# Nanobody design against Immunity protein 53 from Eubacteriales

Target sequence: MKDTKTEFYQAVSCGQEIEFSYNGKHYFESRDSNNDWYIYCEESKEKQRFISSNELLLHAKFADKNINDIWEDIIIDYIL

Starting nanobody, numbered sequentially along the chain: EVQLQASGGGLVQAGGSLRLSCAASRSIANFFILGWYRQAPGKQRELVASIIDGDIEVYPDSVKGRFAISRDNAENTVYLQMNSLKPEDTAVYYCNTELYSGEEFWGQGTQVTVSS

Here is the predicted structure of the unmutated complex.
């Protein structure tokens, strides 16, 4: 079974869009351009923006926790 | 600062194989991303393969099952094994790294040409 981190990394690096959940909140990952990637929180209506997919994978945060510290709590809902 | 040198490109017949090398000027053991990209004339640069966060390998569907990324930490070298090559794999291939600091480095490209 593919773990959440591997599936997330694969999808983002290959330009796919992801809907996922963390701590009861719903998020959408996508991009507006090759140099403008974002994660949108449905509940707060806020976006985190990154200049590349690599920067998203390295620096994305949820509250004050880095995404790479919380993989066991992330649930991927759909990869588009 | 990291300097990268890509090599191993060339002309190969369709169905053939080629191995690209990317030599780094320092240890590659602790890079966040070790990757290969390619760019064909008139197209945007695209990911071909990467190793992320130490050991997670990523491949787009266009090369999955045909290409394999690997590394030799003792020689500070990243490899791309390309099998079952097709004319559409013709491109300039670039290696790249990203450190956990967020610093990114690119090598010079190496031309791969696949004849039918």

Every structure and binding outcome described here was predicted by computation, not measured.

## Step 1: F32Y+E57I

F32Y+E57I was predicted to impair binding severely. The nanobody's F32, in CDR1, had rested against target L57 and L58, while its E57, in CDR2, only grazed target Q10. The variant could not be placed reliably on the target. A hydroxyl may be unwelcome beside those leucines, but either edit could have been responsible, and the starting design remained the parent sequence.

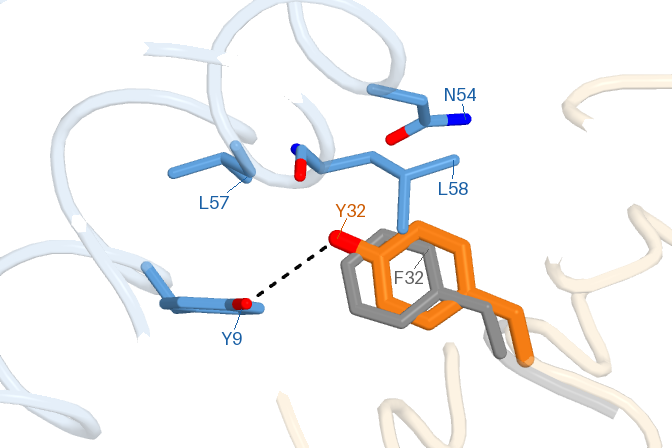
F32Y near target Y9, N54, L57 and L58, with the old side chain gray, the new one orange and target residues blue. In every panel, a dashed line is a polar contact in that particular model; the description keeps to bonds found in a majority of the models.

## Step 2: I33V+G102S

With I33V+G102S, computed binding went up sharply. In CDR3, glycine 102 had only brushed target E55, L58 and H59, whereas serine hydrogen-bonded to E55 and H59. In CDR1, the smaller V33 kept isoleucine's contact with target N54, which binder F32 now reached too. The serine's bonds offered a plausible explanation, although the edits were not separated. Both entered the parent sequence.

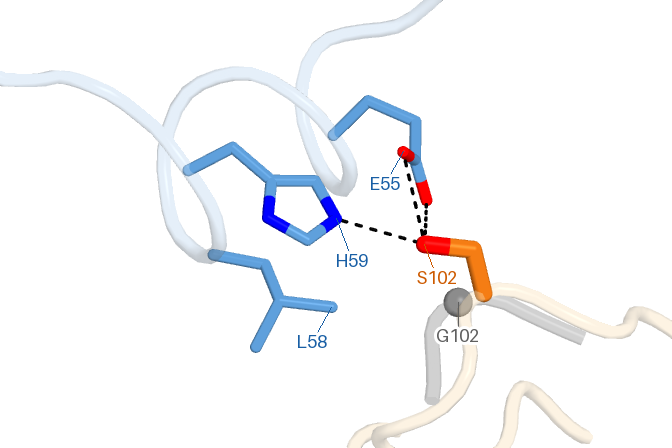
G102S beside target E55, L58 and H59.

## Step 3: F32Y+V58I

The calculation strongly disfavored F32Y+V58I. Binder F32 had lain against target N54, L57 and L58, and binder V58, in CDR2, against target Q10 and S13. Each edit added only a little bulk, yet no dependable complex emerged, suggesting a close fit at one or both sites. Neither was kept.

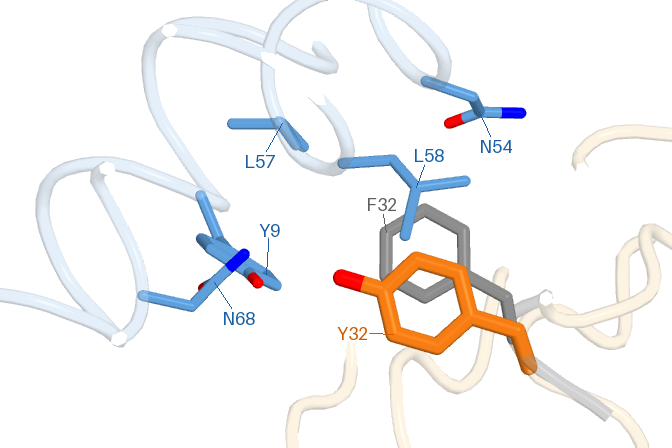
F32Y laid onto the earlier pose, near target Y9, N54, L57, L58 and N68.

## Step 4: F32L+Y59F

F32L+Y59F made the nanobody far less likely to bind, by the model, and was dropped. Leucine removed the ring that met target N54, L57 and L58, and the binding position became uncertain. Binder Y59, in CDR2, had reached target Q10 through a backbone hydrogen bond, which phenylalanine could in principle preserve. That put more suspicion on F32L, without proving it responsible.

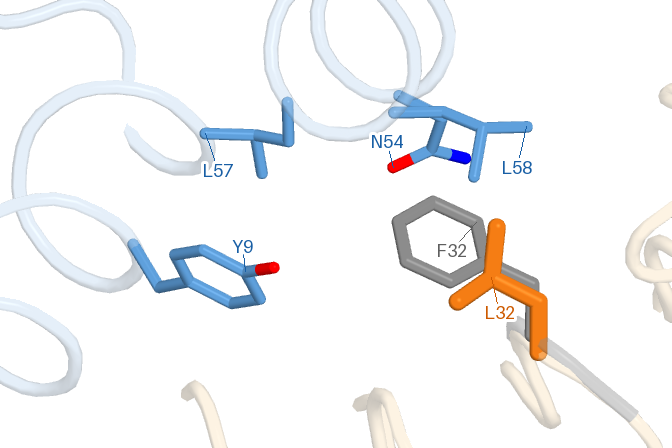
F32L laid onto the earlier pose, near target Y9, N54, L57 and L58.

## Step 5: F32L+I52Y

Computed binding fell steeply with F32L+I52Y. Besides losing the F32 ring, the nanobody exchanged I52, a CDR2 residue seated against target Y9, for a larger, more polar side chain. No convincing arrangement was found. Lost hydrophobic contact, crowding at Y9 or both could account for this, and the parent sequence stood.

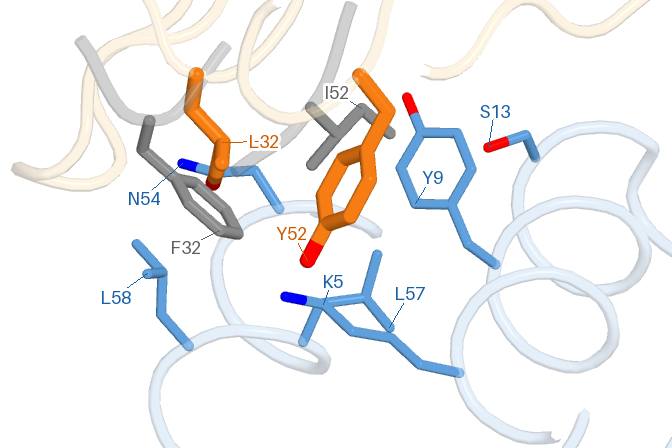
F32L+I52Y among target K5, Y9, S13, N54, L57 and L58.

## Step 6: I52W+D53Y

I52W+D53Y was heavily disfavored by the calculation and set aside. Binder I52 had touched target Y9, while its CDR2 neighbor D53 lay against target K5 and formed a salt bridge with it. The edits added bulky rings and removed the charge that complemented the lysine. Either change might explain why the model could not settle on a complex.

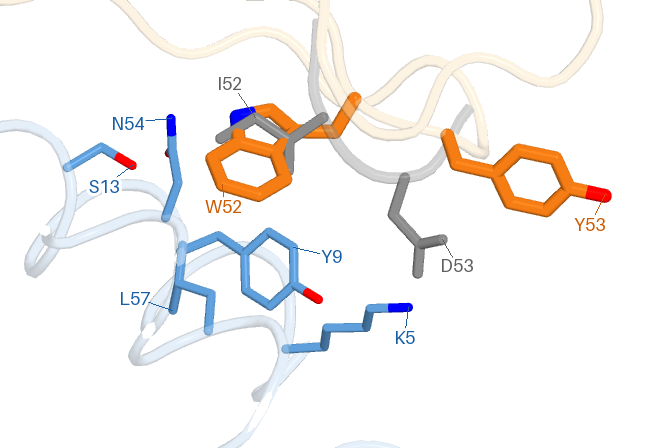
I52W+D53Y laid onto the earlier pose, near target K5, Y9, S13, N54 and L57.

## Step 7: F32V+Y100G

F32V+Y100G was predicted to weaken binding greatly. Binder F32 and, in CDR3, Y100 had both leaned on target L58, with F32 also covering N54 and L57. Valine and glycine offered much less surface, and the variant had no trustworthy placement. Stripping both rings probably left too little against this hydrophobic patch, so both were retained.

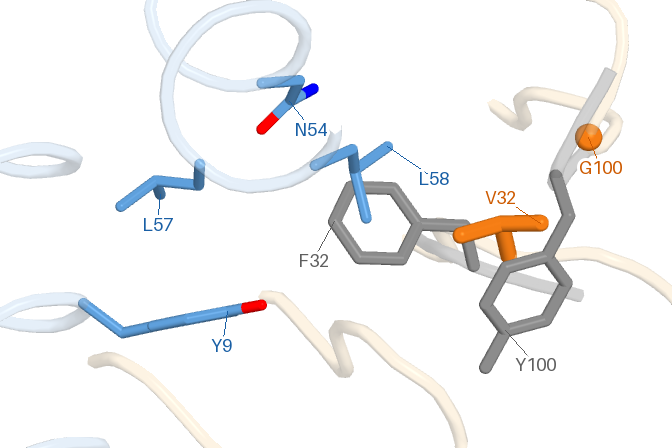
F32V+Y100G near target Y9, N54, L57 and L58.

## Step 8: G54R+E57T

G54R+E57T was predicted to improve binding. Binder position 54, in CDR2, made no lasting target contact as either glycine or arginine. At binder position 57, glutamate had skimmed target Q10, whereas threonine formed a backbone hydrogen bond with it. The edits may have subtly repositioned the loop, or helped by making it less acidic, but their shares were unknown. Both joined the parent sequence.

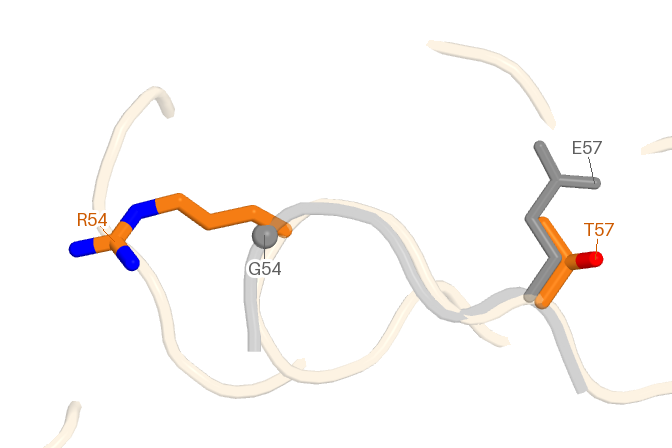
G54R+E57T, with no target residue close enough to be drawn.

## Step 9: E98L+Y100R

E98L+Y100R left computed binding essentially unchanged. In CDR3, E98 had hydrogen-bonded to target N54 but sat near the like charge of target E55. Leucine removed that repulsion and nestled against target N54 and L58, while R100, like the tyrosine by then, only grazed L58.

Elsewhere, the nanobody's framework Y37 gained a hydrogen bond to target N54, and its D53 closed up against target K5 and Y9. Binder F32 lost touch with target Y9 and N54, and binder T57 lost its bond to Q10. Gains and losses apparently balanced, and the edits were not adopted.

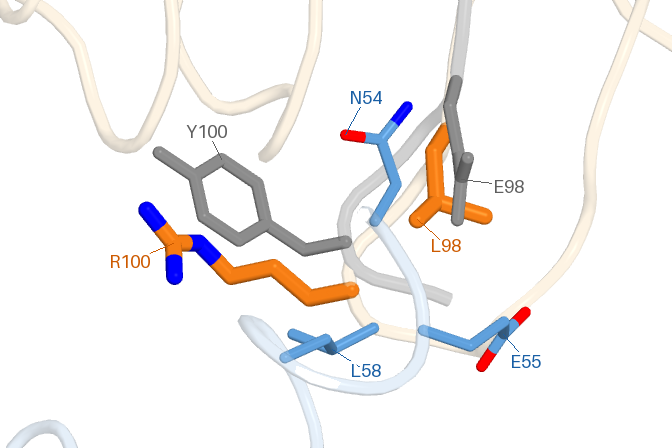
E98L+Y100R beside target N54, E55 and L58.

## Step 10: N96Y+Y100R

By the model, N96Y+Y100R was much less likely to bind. The nanobody adopted a different pose, in which R100 left target L58 for a salt bridge with target D3 and a backbone hydrogen bond to target K5. In CDR3, N96 had made no stable contact, and Y96 only brushed target N54 and L58. The new bonds evidently did not make up for the rearranged interface, and the pair was discarded.

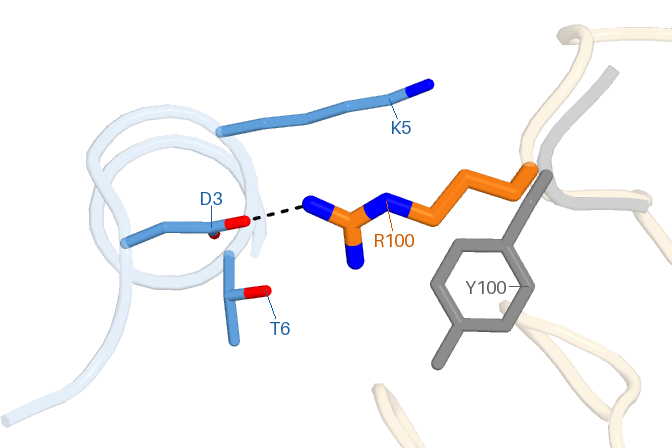
Y100R near target D3, K5 and T6, with the old binder laid onto the new pose.

## Step 11: I52W+Y100M

A large drop in computed binding followed I52W+Y100M, which was not kept. Binder I52 had sat against target Y9, whereas Y100 had only slight contact with target L58. As in step 6, a variant carrying W52 could not be docked with confidence. Poor fit of the large ring was a reasonable guess, though methionine may have contributed.

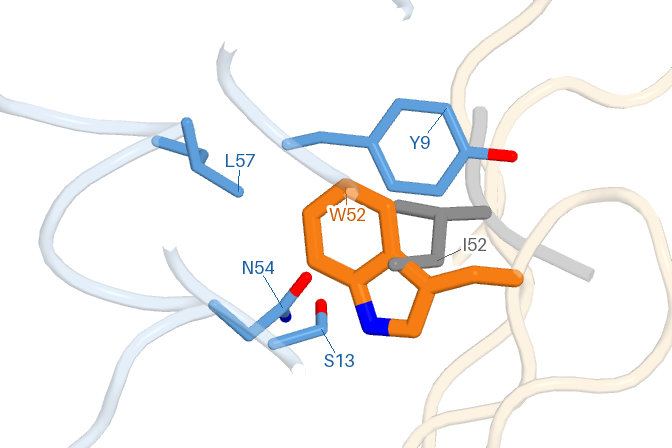
I52W near target Y9, S13, N54 and L57.

## Step 12: D53L+V58Y

The calculation weighed heavily against D53L+V58Y. Leucine could not replace binder D53's salt bridge to target K5, and tyrosine was much larger than the valine that fitted against target Q10 and S13. No reliable complex resulted, perhaps through lost charge pairing, crowding or both. The parent sequence was unchanged.

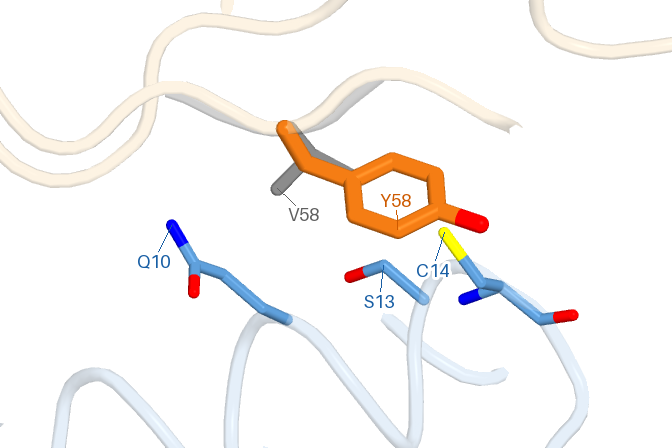
V58Y laid onto the earlier pose, near target Q10, S13 and C14.

## Step 13: F32Y+Y100E

F32Y+Y100E was predicted to impair binding markedly and went no further. Binder F32 had spanned target Y9, N54, L57 and L58, with Y100 at the edge of L58. The edits brought a hydroxyl and a charge toward this largely nonpolar surface, and the pose became indeterminate. F32Y had now fared badly with three different partners, making it the likelier cause.

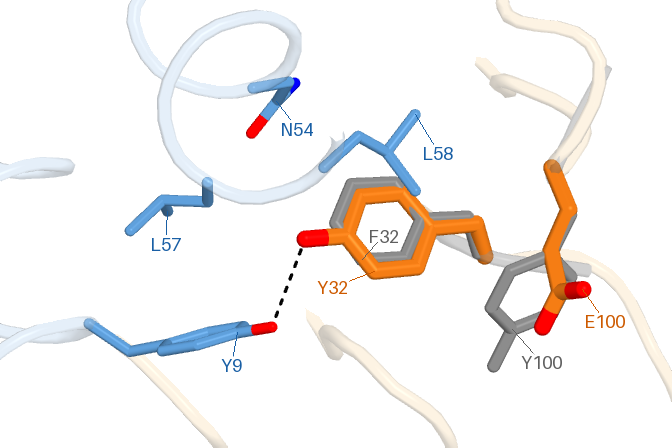
F32Y+Y100E near target Y9, N54, L57 and L58.

## Step 14: V33M+D53F

Computed binding went far down with V33M+D53F. Methionine lengthened the binder side chain that met target N54, and phenylalanine removed the salt bridge to target K5. The model found no credible placement, as with the earlier uncharged replacements of D53, so the lost charge may have mattered. Both edits were dropped.

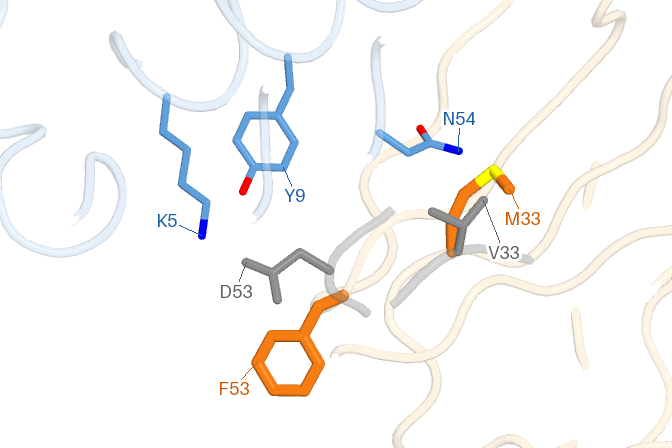
V33M+D53F laid onto the earlier pose, near target K5, Y9 and N54.

## Step 15: V33I+E98Q

V33I+E98Q was strongly disfavored by the calculation and not carried forward. Binder I33 still touched target N54, and Q98 hydrogen-bonded to target N54 and E55 without glutamate's repulsion. Binder D53 gained close contact with target K5, and a backbone bond to target Q10 shifted from binder T57 to Y59. Binder F32 withdrew from target Y9 and N54.

These contacts did not explain so large a loss. Since step 2 had introduced V33, the return to isoleucine was a possible cause.

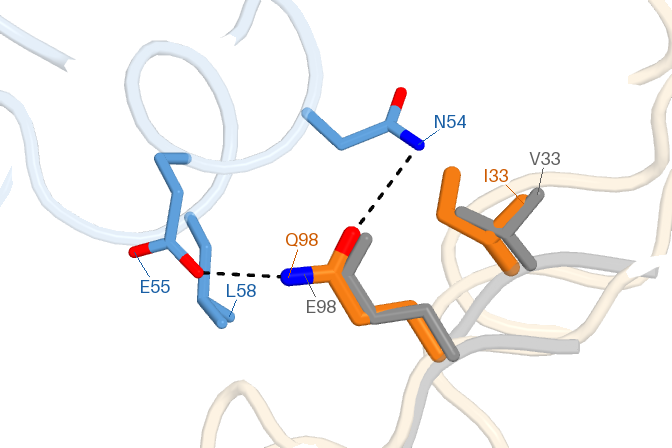
V33I+E98Q beside target N54, E55 and L58.

## Step 16: I52T+Y100D

The model judged I52T+Y100D far less likely to bind, and it yielded no well-defined complex. Threonine offered target Y9 a smaller, more polar partner than isoleucine, while aspartate replaced the ring bordering target L58. Variants with larger and smaller residues at binder position 52 had now all fared poorly, hinting that isoleucine's shape mattered. The parent sequence stayed.

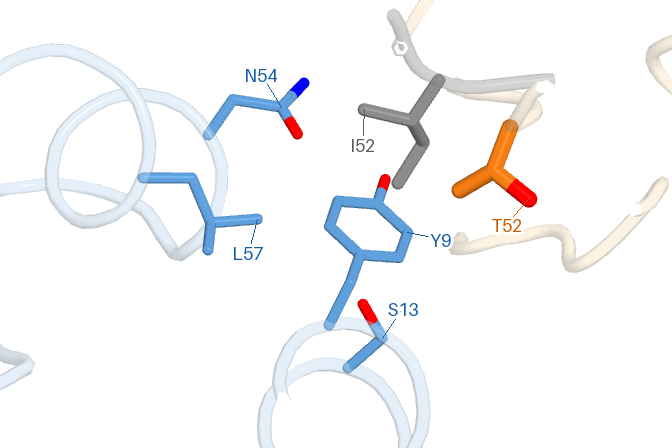
I52T near target Y9, S13, N54 and L57.

## Step 17: E98L+S102G

E98L+S102G made no appreciable difference to predicted binding and was not adopted. Binder G102 gave up serine's hydrogen bonds to target E55 and H59, while L98 traded glutamate's bond and repulsion for snug contact with target N54, E55 and L58. Again binder Y37 bonded to target N54 and D53 settled against K5 and Y9, while F32 lost N54 and T57 lost its Q10 bond. A benefit from leucine may have offset the loss of serine.

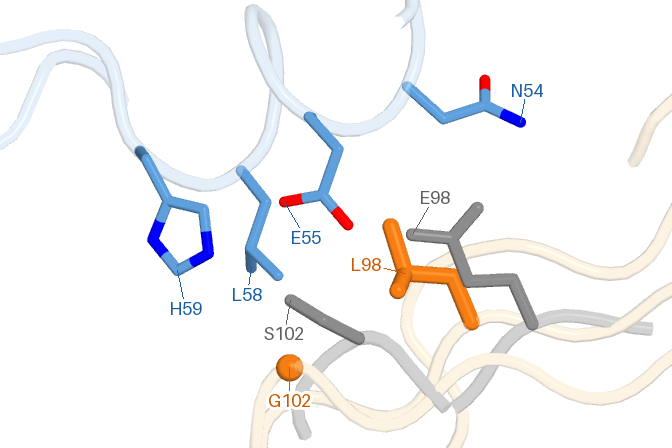
E98L+S102G beside target N54, E55, L58 and H59.

## Step 18: T57E+S102G

T57E+S102G sent computed binding sharply down, so the parent sequence was retained. Binder position 57 lost its backbone hydrogen bond to target Q10, and position 102 lost its bonds to target E55 and H59, leaving only glancing contacts at both. Unlike in step 17, no new contacts appeared, which may explain the different result.

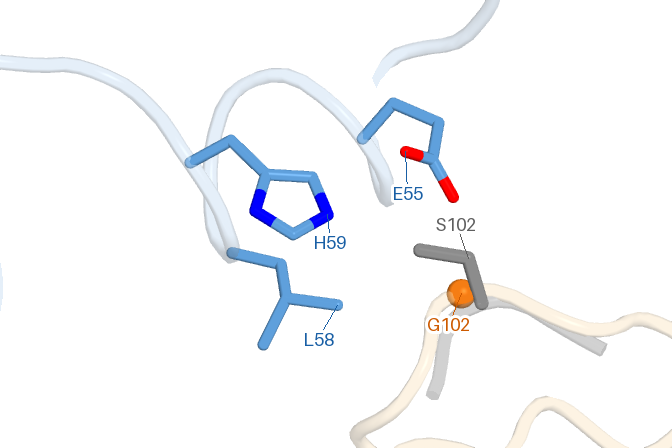
S102G beside target E55, L58 and H59.

## Step 19: N96Y+E98L

The calculation favored N96Y+E98L, and it became the parent sequence. Binder Y96 hydrogen-bonded to target N54, which asparagine had not steadily reached. L98 lay against target N54 and L58, removing the repulsion from E55. As with E98L before, binder Y37 bonded to target N54 and D53 drew against K5 and Y9. Binder F32 lost its Y9 and N54 contacts, and T57 its Q10 bond.

Each edit had done less well with other partners, so the gain seemed to depend on the combination. Perhaps leucine let the tyrosine reach N54 without disturbing the pose.

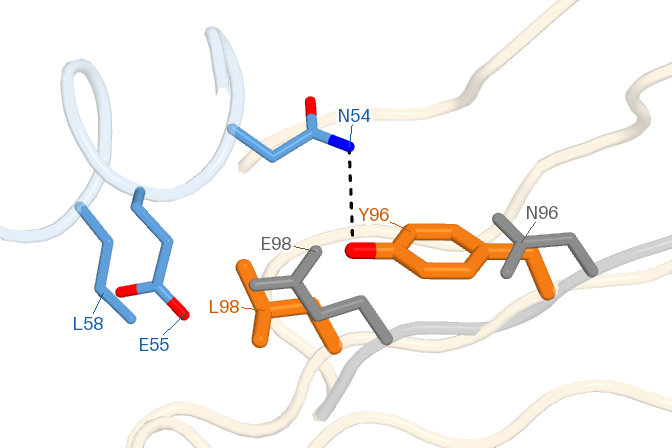
N96Y+E98L beside target N54, E55 and L58.

## The best design and what the target wants

The best design carried I33V+G54R+E57T+N96Y+E98L+G102S. It was predicted to bind far better than the start, with a confidently modelled interface.

Final sequence: EVQLQASGGGLVQAGGSLRLSCAASRSIANFFVLGWYRQAPGKQRELVASIIDRDITVYPDSVKGRFAISRDNAENTVYLQMNSLKPEDTAVYYCYTLLYSSEEFWGQGTQVTVSS

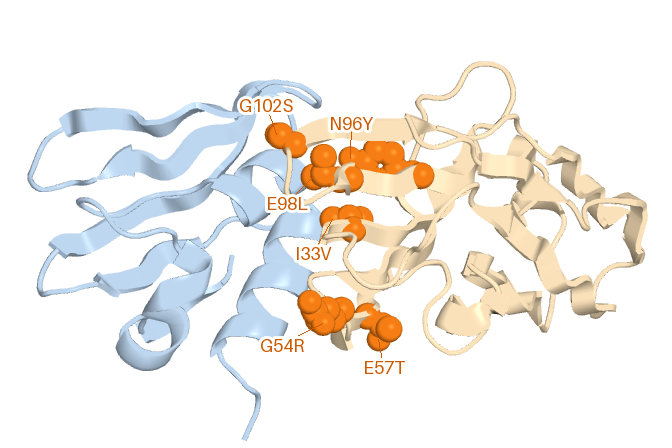
The final complex, with the target pale blue, the binder pale orange and side chains that differ from the start as orange spheres.

The predictions favored hydrophobic cover for target L57 and L58, supplied by binder F32 and L98. Around target N54 they favored a compact V33 and hydrogen bonds from binder Y37 and Y96. At target E55 and H59, the small polar S102 suited the site.

Along the helix bearing target K5 to S13, the favored design kept acidic D53 opposite K5 and branched hydrophobic side chains at binder 52, 56 and 58 around Y9. Binder Y59 supplied a backbone bond to target Q10. Framework L47 met target S13, and framework Q44 bonded to target loop residue N34, though neither was varied. Binder R54 and T57 came with a predicted gain but had no clear final contacts.

The calculations argued against replacing binder F32 or I52, removing the D53 charge, enlarging V33 or V58, or placing an acid at position 100. Because edits always came in pairs, these preferences remained inferences, firmest where one position fared badly with several partners.